# Mutating a minibinder against antibiotic biosynthesis monooxygenase

Target, antibiotic biosynthesis monooxygenase: MIFIAVRFDVRPEHSDNWLTLVDDFTRATRNEPGNLFYDWSRSVDDPNKYTLLEAFADAEAGAAHVASEHFKAGMDTLAGAIAKTPEIIHVEVPGQGWSAMAELSPRP

Starting binder: MTLREAAEIAARRLRRRSERAARTFERVADSIRENLIPESVPSRILFDYMFRLAGAFLAGEISEEELDRKLRATELD

Predicted starting complex, target first:
């Protein structure tokens, strides 16, 4: 899979409605056959920071995402709302999505 | 190896097998040289797939028609 992490610094006037701003992009990405997950998180330490964790099944799936109309539209939308160019890490690794961390289970 | 260098190599390998595909990779290399396409993670993801398509074609795993169709679907204009 292709695993990607992105860190966003959002302009303060857009931080509380960020998930609404990216909803069309998020839904379209999750509908891609090759998208394994697409998860937004907001920093507990800085309400203007969001992290995106995403994964795609293979190179074709990753290319389809980057070449999509909703990716292009998403870039336009995000450009108006971010305070800085996002930071990104990607890696191609074995596996398909999340696996269970068997060492840790909830207590009854 | 840089994305520009990889695209130039792909174009040379394709030249005698598919001139159209070779021209596509020449345009990629030229766009990077002219700073029209950033060397970013999204671009690397897209171009890595394109390089795999070229490899599959040269190995006889896909036809020129299939290569052409899939390259057009990923084209950055």
């Amino acid at each position: 899979m292709i695993f990607i992490a992105v860190r966003f610094d959002v302009r303060p006037e857009h931080s509380d409605n960020w998930l609404t701003l990216v909803d069309d992009f998020t839904r379209a990405t999750r509908n891609e056959p090759g998208n394994l997950f697409y998860d937004w998180s907001r920093s507990v330490d800085d309400p203007n920071k969001y992290t995106l964790l995403e994964a795609f099944a293979d190179a074709e799936a990753g290319a389809a995402h980057v070449a999509s109309e909703h990716f292009k539209a998403g870039m336009d939308t995000l450009a108006g709302a971010i305070a800085k160019t996002p930071e990104i890490i990607h890696v191609e690794v074995p596996g398909q999505g999340w696996s269970a961390m068997a060492e840790l289970s909830p207590r009854p | 190896m840089t994305l520009r260098e990889a695209a130039e190599i792909a174009a040379r390998r394709l030249r005698r097998r598919s001139e159209r595909a070779a021209r596509t990779f020449e345009r990629v290399a030229d766009s990077i040289r002219e700073n029209l396409i950033p060397e970013s993670v999204p671009s690397r993801i897209l171009f890595d797939y394109m390089f795999r398509l070229a490899g599959a074609f040269l190995a006889g795993e896909i036809s020129e028609e299939e290569l052409d169709r899939k390259l057009r679907a990923t084209e950055l204009d």

All structures and binding effects here were computed, not measured, and may be mistaken.

## Design 1: Glu48, Ala70 and Lys74

The binder received glutamate in place of Asp48, alanine in place of Lys70 and lysine in place of Thr74. On the target, Asp48 had lain near the like-charged Glu92, Lys70 had formed a salt bridge with Glu60, and Thr74 had grazed Ala63 and Ala67. The combination was predicted to weaken binding greatly. No reliable complex emerged, though losing the salt bridge may have contributed.

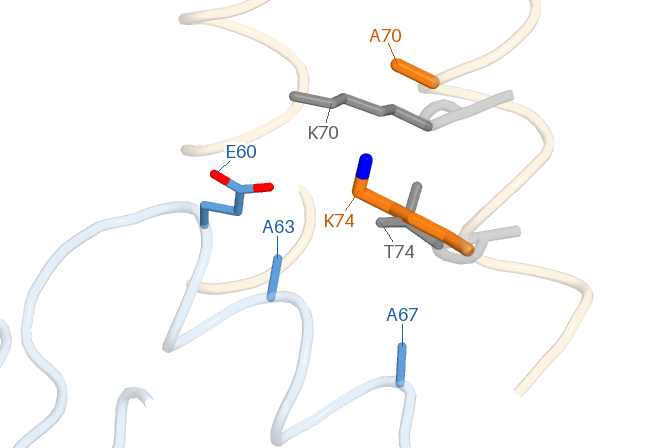
Lysine in place of Thr74 and alanine in place of Lys70 near Glu60, Ala63 and Ala67, with old side chains gray, new ones orange and target residues blue. Throughout, dashed lines are the polar contacts of just the one model drawn; the description keeps to bonds found in a majority of the models.

## Design 2: His49, Arg70 and Val73

Histidine went in place of Tyr49, arginine in place of Lys70 and valine in place of Ala73, which had skimmed the target's Ala67. Tyr49 had covered the target's Ala59, Glu60 and Ala63, hydrogen-bonding to Lys70's partner, Glu60. This was a much poorer predicted binder. Its placement was uncertain, but both polar links to Glu60 may have suffered.

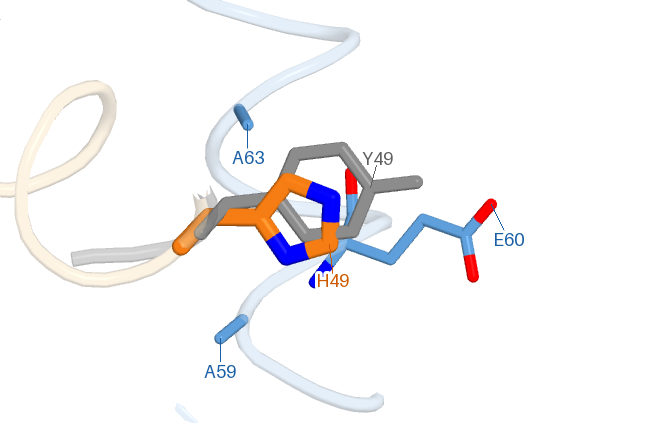
Histidine in place of Tyr49, by the target's Ala59, Glu60 and Ala63.

## Design 3: Thr41, Asn46 and Trp49

This design had threonine in place of Val41, asparagine in place of Leu46 and tryptophan in place of Tyr49. Val41 had rested against the target's strand residues Ile88 and His90, and Leu46, like Tyr49, against its helical Ala63. Predicted binding weakened sharply. With no trustworthy arrangement, the added polarity and the bulkier ring were both possible causes.

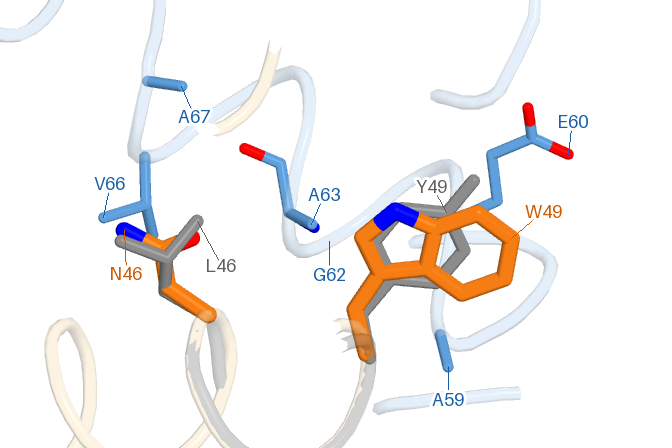
Tryptophan in place of Tyr49 and asparagine in place of Leu46, overlaid on the earlier pose near the target's Glu60, Ala63 and Val66.

## Design 4: Val74

Valine was put in place of Thr74, which had lightly touched the target's Ala63 and Ala67 from the binder's fourth helix. The mutation was predicted to strengthen binding, and this design became the current lead. Valine nestled against both alanines, probably because a methyl group suited them better than threonine's hydroxyl.

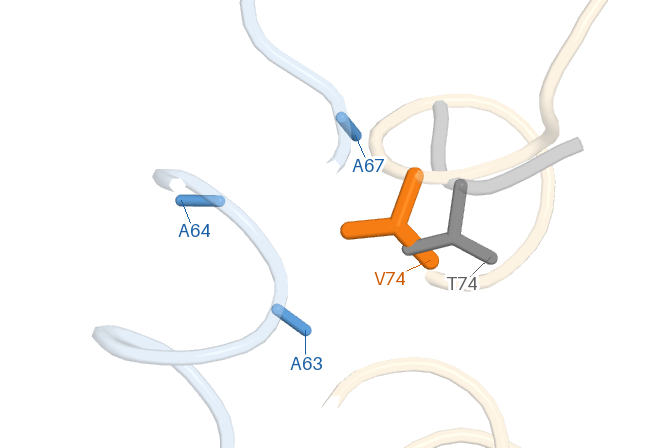
Valine in place of Thr74, by the target's Ala63, Ala64 and Ala67.

## Design 5: Arg30, Gly36 and Pro41

The current lead received arginine in place of Asp30, glycine in place of Leu36 and proline in place of Val41. Only Val41 had consistently touched the target, at Ile88 and His90. The result was a better predicted binder and took over as the current lead. Proline kept both contacts, while Arg30 and Gly36 made no lasting ones. The binder's Lys70 paired with the target's Glu60, and Asp48 no longer sat near the target's Glu92. No single mutation could be credited.

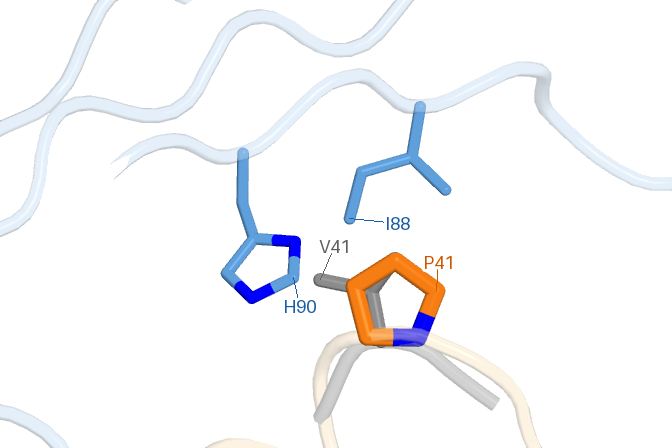
Proline in place of Val41, by the target's Ile88 and His90.

## Design 6: Phe36

Phenylalanine went in place of Gly36, a loop residue without a persistent target contact. Predicted binding strengthened, making this the current lead. The new ring met the target's Phe71, likely burying aromatic surface beyond glycine's reach.

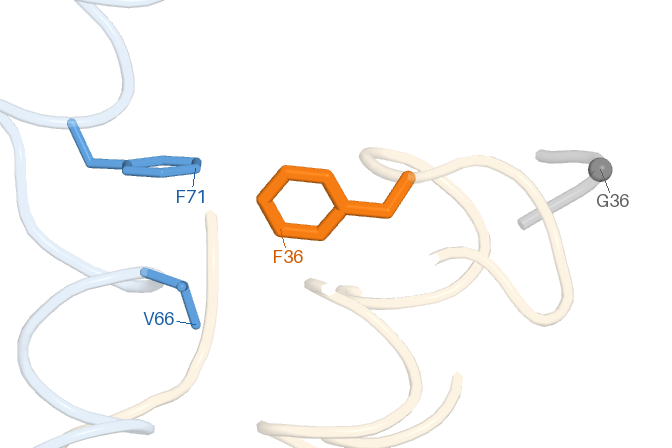
Phenylalanine in place of Gly36 near the target's Val66 and Phe71, with the old binder overlaid on the new pose.

## Design 7: Gly44, Val45 and Arg76

The mutations were glycine in place of Arg44, valine in place of Ile45 and arginine in place of Leu76. On the target, Arg44 had brushed His90, Ile45 had lain against Gly62, Val66 and His90, and Leu76 had covered Ala67. Together they were predicted to weaken binding severely. No dependable complex resulted; reduced nonpolar contact or a glycine-loosened helix might have been responsible.

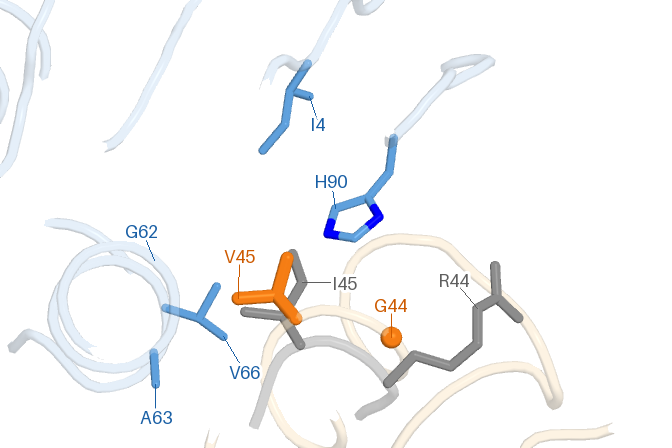
Valine in place of Ile45 and glycine in place of Arg44, near the target's Gly62, Val66 and His90.

## Design 8: Tyr57

Tyrosine was put in place of Phe57, a third-helix residue with no regular target contact. This was a far poorer predicted binder. Tyrosine also stayed off the target, but the binder's Phe36 lost the target's Phe71. The hydroxyl may have disturbed the binder's own packing, though the contacts did not establish that.

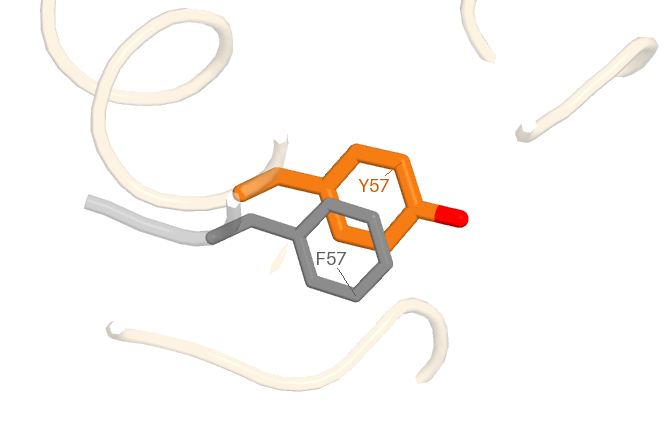
Tyrosine in place of Phe57, with no target residue close enough to draw.

## Design 9: Lys44, Asn48 and Leu49

This design carried lysine in place of Arg44, asparagine in place of Asp48 and leucine in place of Tyr49. The old residues had sat by the target's His90, Glu92 and Ala59–Ala63 stretch, respectively. Predicted binding became much weaker. Lys44 leaned on His90 as Ile45 left it, and Asn48 only grazed Ala59 and Glu92. Leu49 kept tyrosine's packing partners but could not hydrogen-bond to Glu60, a plausible part of the loss.

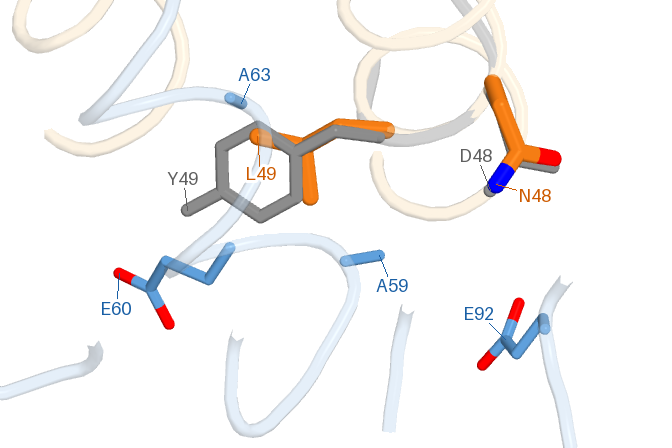
Leucine in place of Tyr49 and asparagine in place of Asp48, near the target's Ala59, Glu60, Ala63 and Glu92.

## Design 10: Lys48

Lysine went in place of Asp48, whose negative charge had sat near the target's Glu92. The mutation was predicted to weaken binding greatly. Lysine did form a salt bridge with Glu92, but the binder's Phe36 and Ile45 lost the target's Phe71 and Val66, respectively. That packing was perhaps worth more than the charge pair.

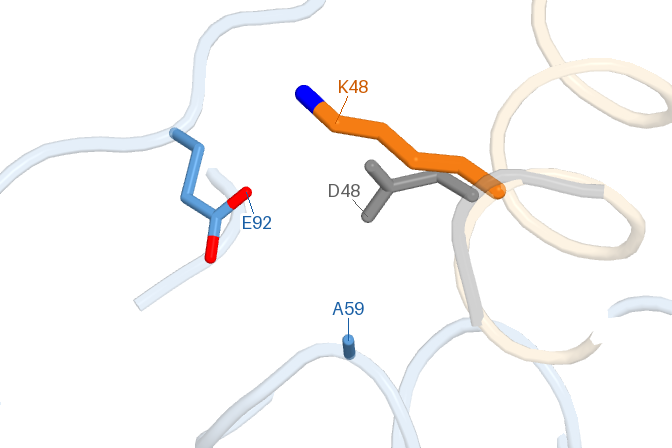
Lysine in place of Asp48, by the target's Ala59 and Glu92.

## Design 11: Ser41

Serine was put in place of Pro41, which had rested on the target's Ile88 and His90. This made a much poorer predicted binder. A backbone hydrogen bond to His90 replaced the packing, and the binder's Phe36 left the target's Phe71. Serine was probably too small and polar for this patch.

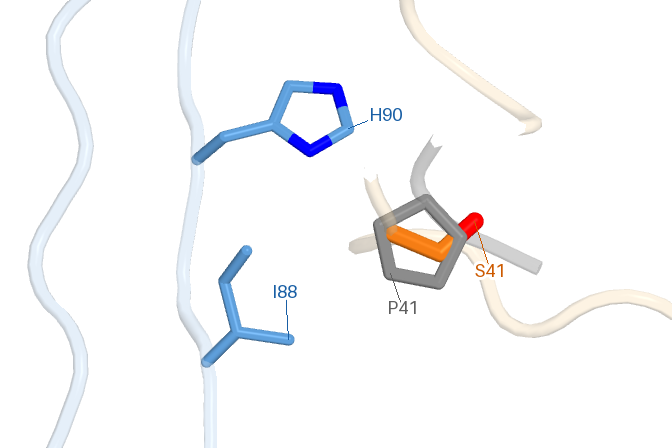
Serine in place of Pro41, by the target's Ile88 and His90.

## Design 12: Lys41

Lysine in place of Pro41 altered the same contact with the target's Ile88 and His90. Predicted binding weakened steeply. The binder could not be placed reliably, but a long, charged side chain likely suited this patch poorly.

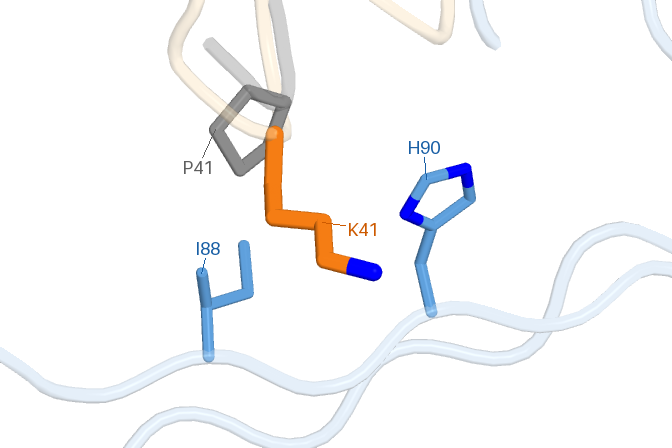
Lysine in place of Pro41, by the target's Ile88 and His90.

## Design 13: His44

Histidine went in place of Arg44, which had just reached the target's His90. Predicted binding was essentially unchanged, and the current lead was kept. Histidine touched His90 just as lightly, suggesting that arginine's charge mattered little here.

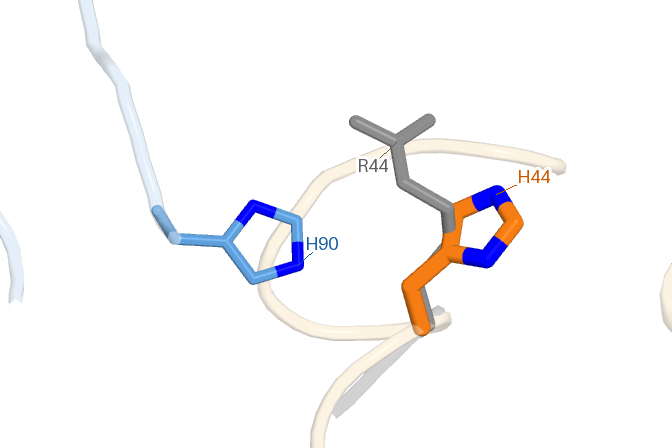
Histidine in place of Arg44, by the target's His90.

## Design 14: Thr74

Threonine in place of Val74 restored the starting residue where valine had covered the target's Ala63 and Ala67. The reversal was predicted to weaken binding greatly. Threonine only skimmed the alanines, and the binder's Phe36 lost the target's Phe71. As in design 4, this surface seemed to prefer a nonpolar partner.

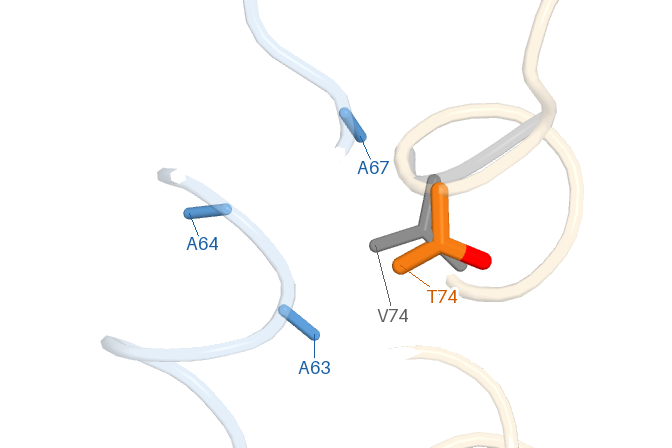
Threonine in place of Val74, by the target's Ala63, Ala64 and Ala67.

## Design 15: Gln45

Glutamine was put in place of Ile45, which had contacted the target's Gly62, Val66 and His90. This was a poorer predicted binder. Glutamine stayed against Gly62 and His90, hydrogen-bonding to the former's backbone and to the latter, but lost Val66. Those bonds apparently did not repay the lost hydrophobic contact.

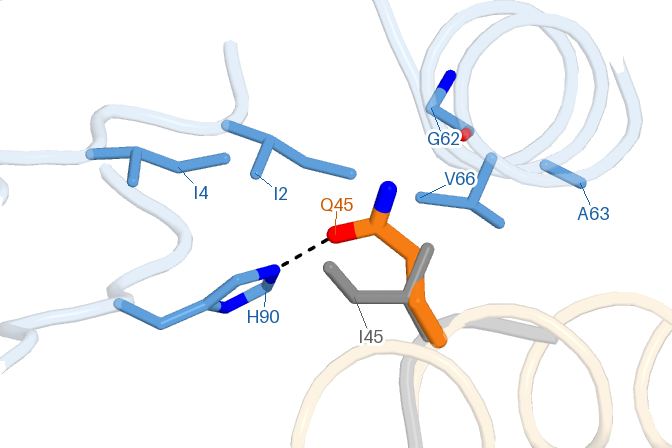
Glutamine in place of Ile45, near the target's Gly62, Val66 and His90.

## Design 16: Ala46, Ala49 and Arg70

The binder received alanine in place of both Leu46 and Tyr49, and arginine in place of Lys70. Leu46 had touched the target's Ala63 and Val66, while Tyr49 and Lys70 had bonded to its Glu60. Predicted binding was far weaker. No credible complex formed, perhaps because two large side chains no longer covered the target's helix.

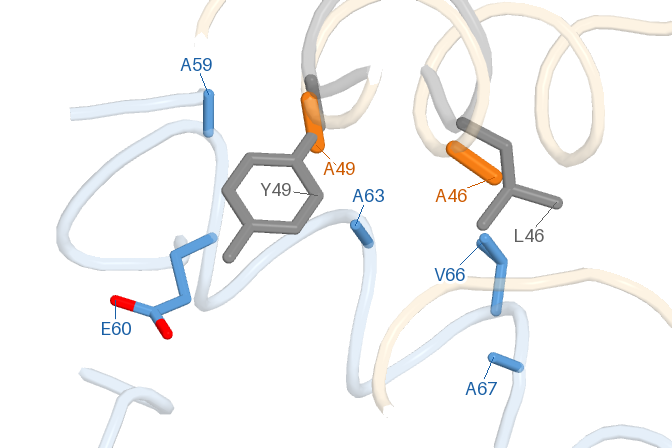
Alanine in place of Tyr49 and Leu46, overlaid on the earlier pose near the target's Glu60, Ala63 and Val66.

## Design 17: Val41

Valine went in place of Pro41, returning the starting residue to the contact with the target's Ile88 and His90. This was predicted to strengthen binding, and the design became the current lead. Valine touched the same two residues, so the contacts left the gain unexplained, though its branched shape may have fitted better. Design 5 had therefore possibly improved despite its proline.

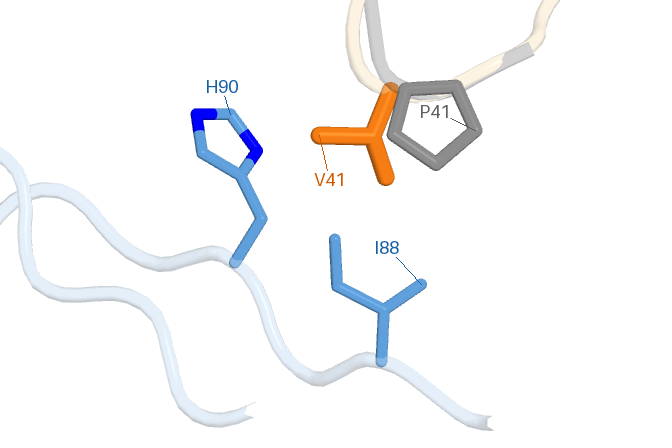
Valine in place of Pro41, by the target's Ile88 and His90.

## What this target wanted from a binder

Design 17 was the best overall, a far better predicted binder than the start, with a confidently modelled interface. It retained arginine in place of Asp30, phenylalanine in place of Leu36 and valine in place of Thr74.

Final binder: MTLREAAEIAARRLRRRSERAARTFERVARSIRENFIPESVPSRILFDYMFRLAGAFLAGEISEEELDRKLRAVELD

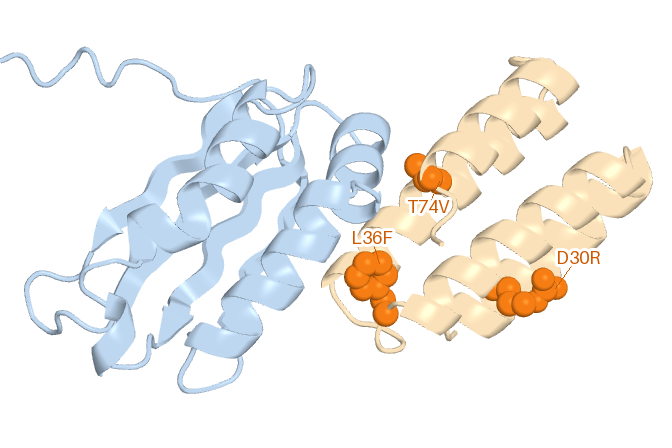
The final complex, with the target pale blue, the binder pale orange and side chains differing from the start as orange spheres.

The predictions favored nonpolar cover for the target's helical face and neighboring strands. Single mutations supported an aromatic ring at binder position 36 for the target's Phe71, valine at 41 for Ile88 and His90, isoleucine at 45 for Gly62, Val66 and His90, and valine at 74 for Ala63 and Ala67.

The binder's Leu46, Leu76, Tyr49 and Lys70, the last two bonding to the target's Glu60, also seemed worth keeping, though they changed only in combinations. Its Pro42 contact with Val66 and Arg52 salt bridge with Glu92 went untested, while position 44 tolerated histidine.

The predictions disfavored polar side chains at binder positions 41, 45 and 74, lysine at 48 and tyrosine at 57. New hydrogen bonds or salt bridges did not help when nonpolar packing was lost alongside them.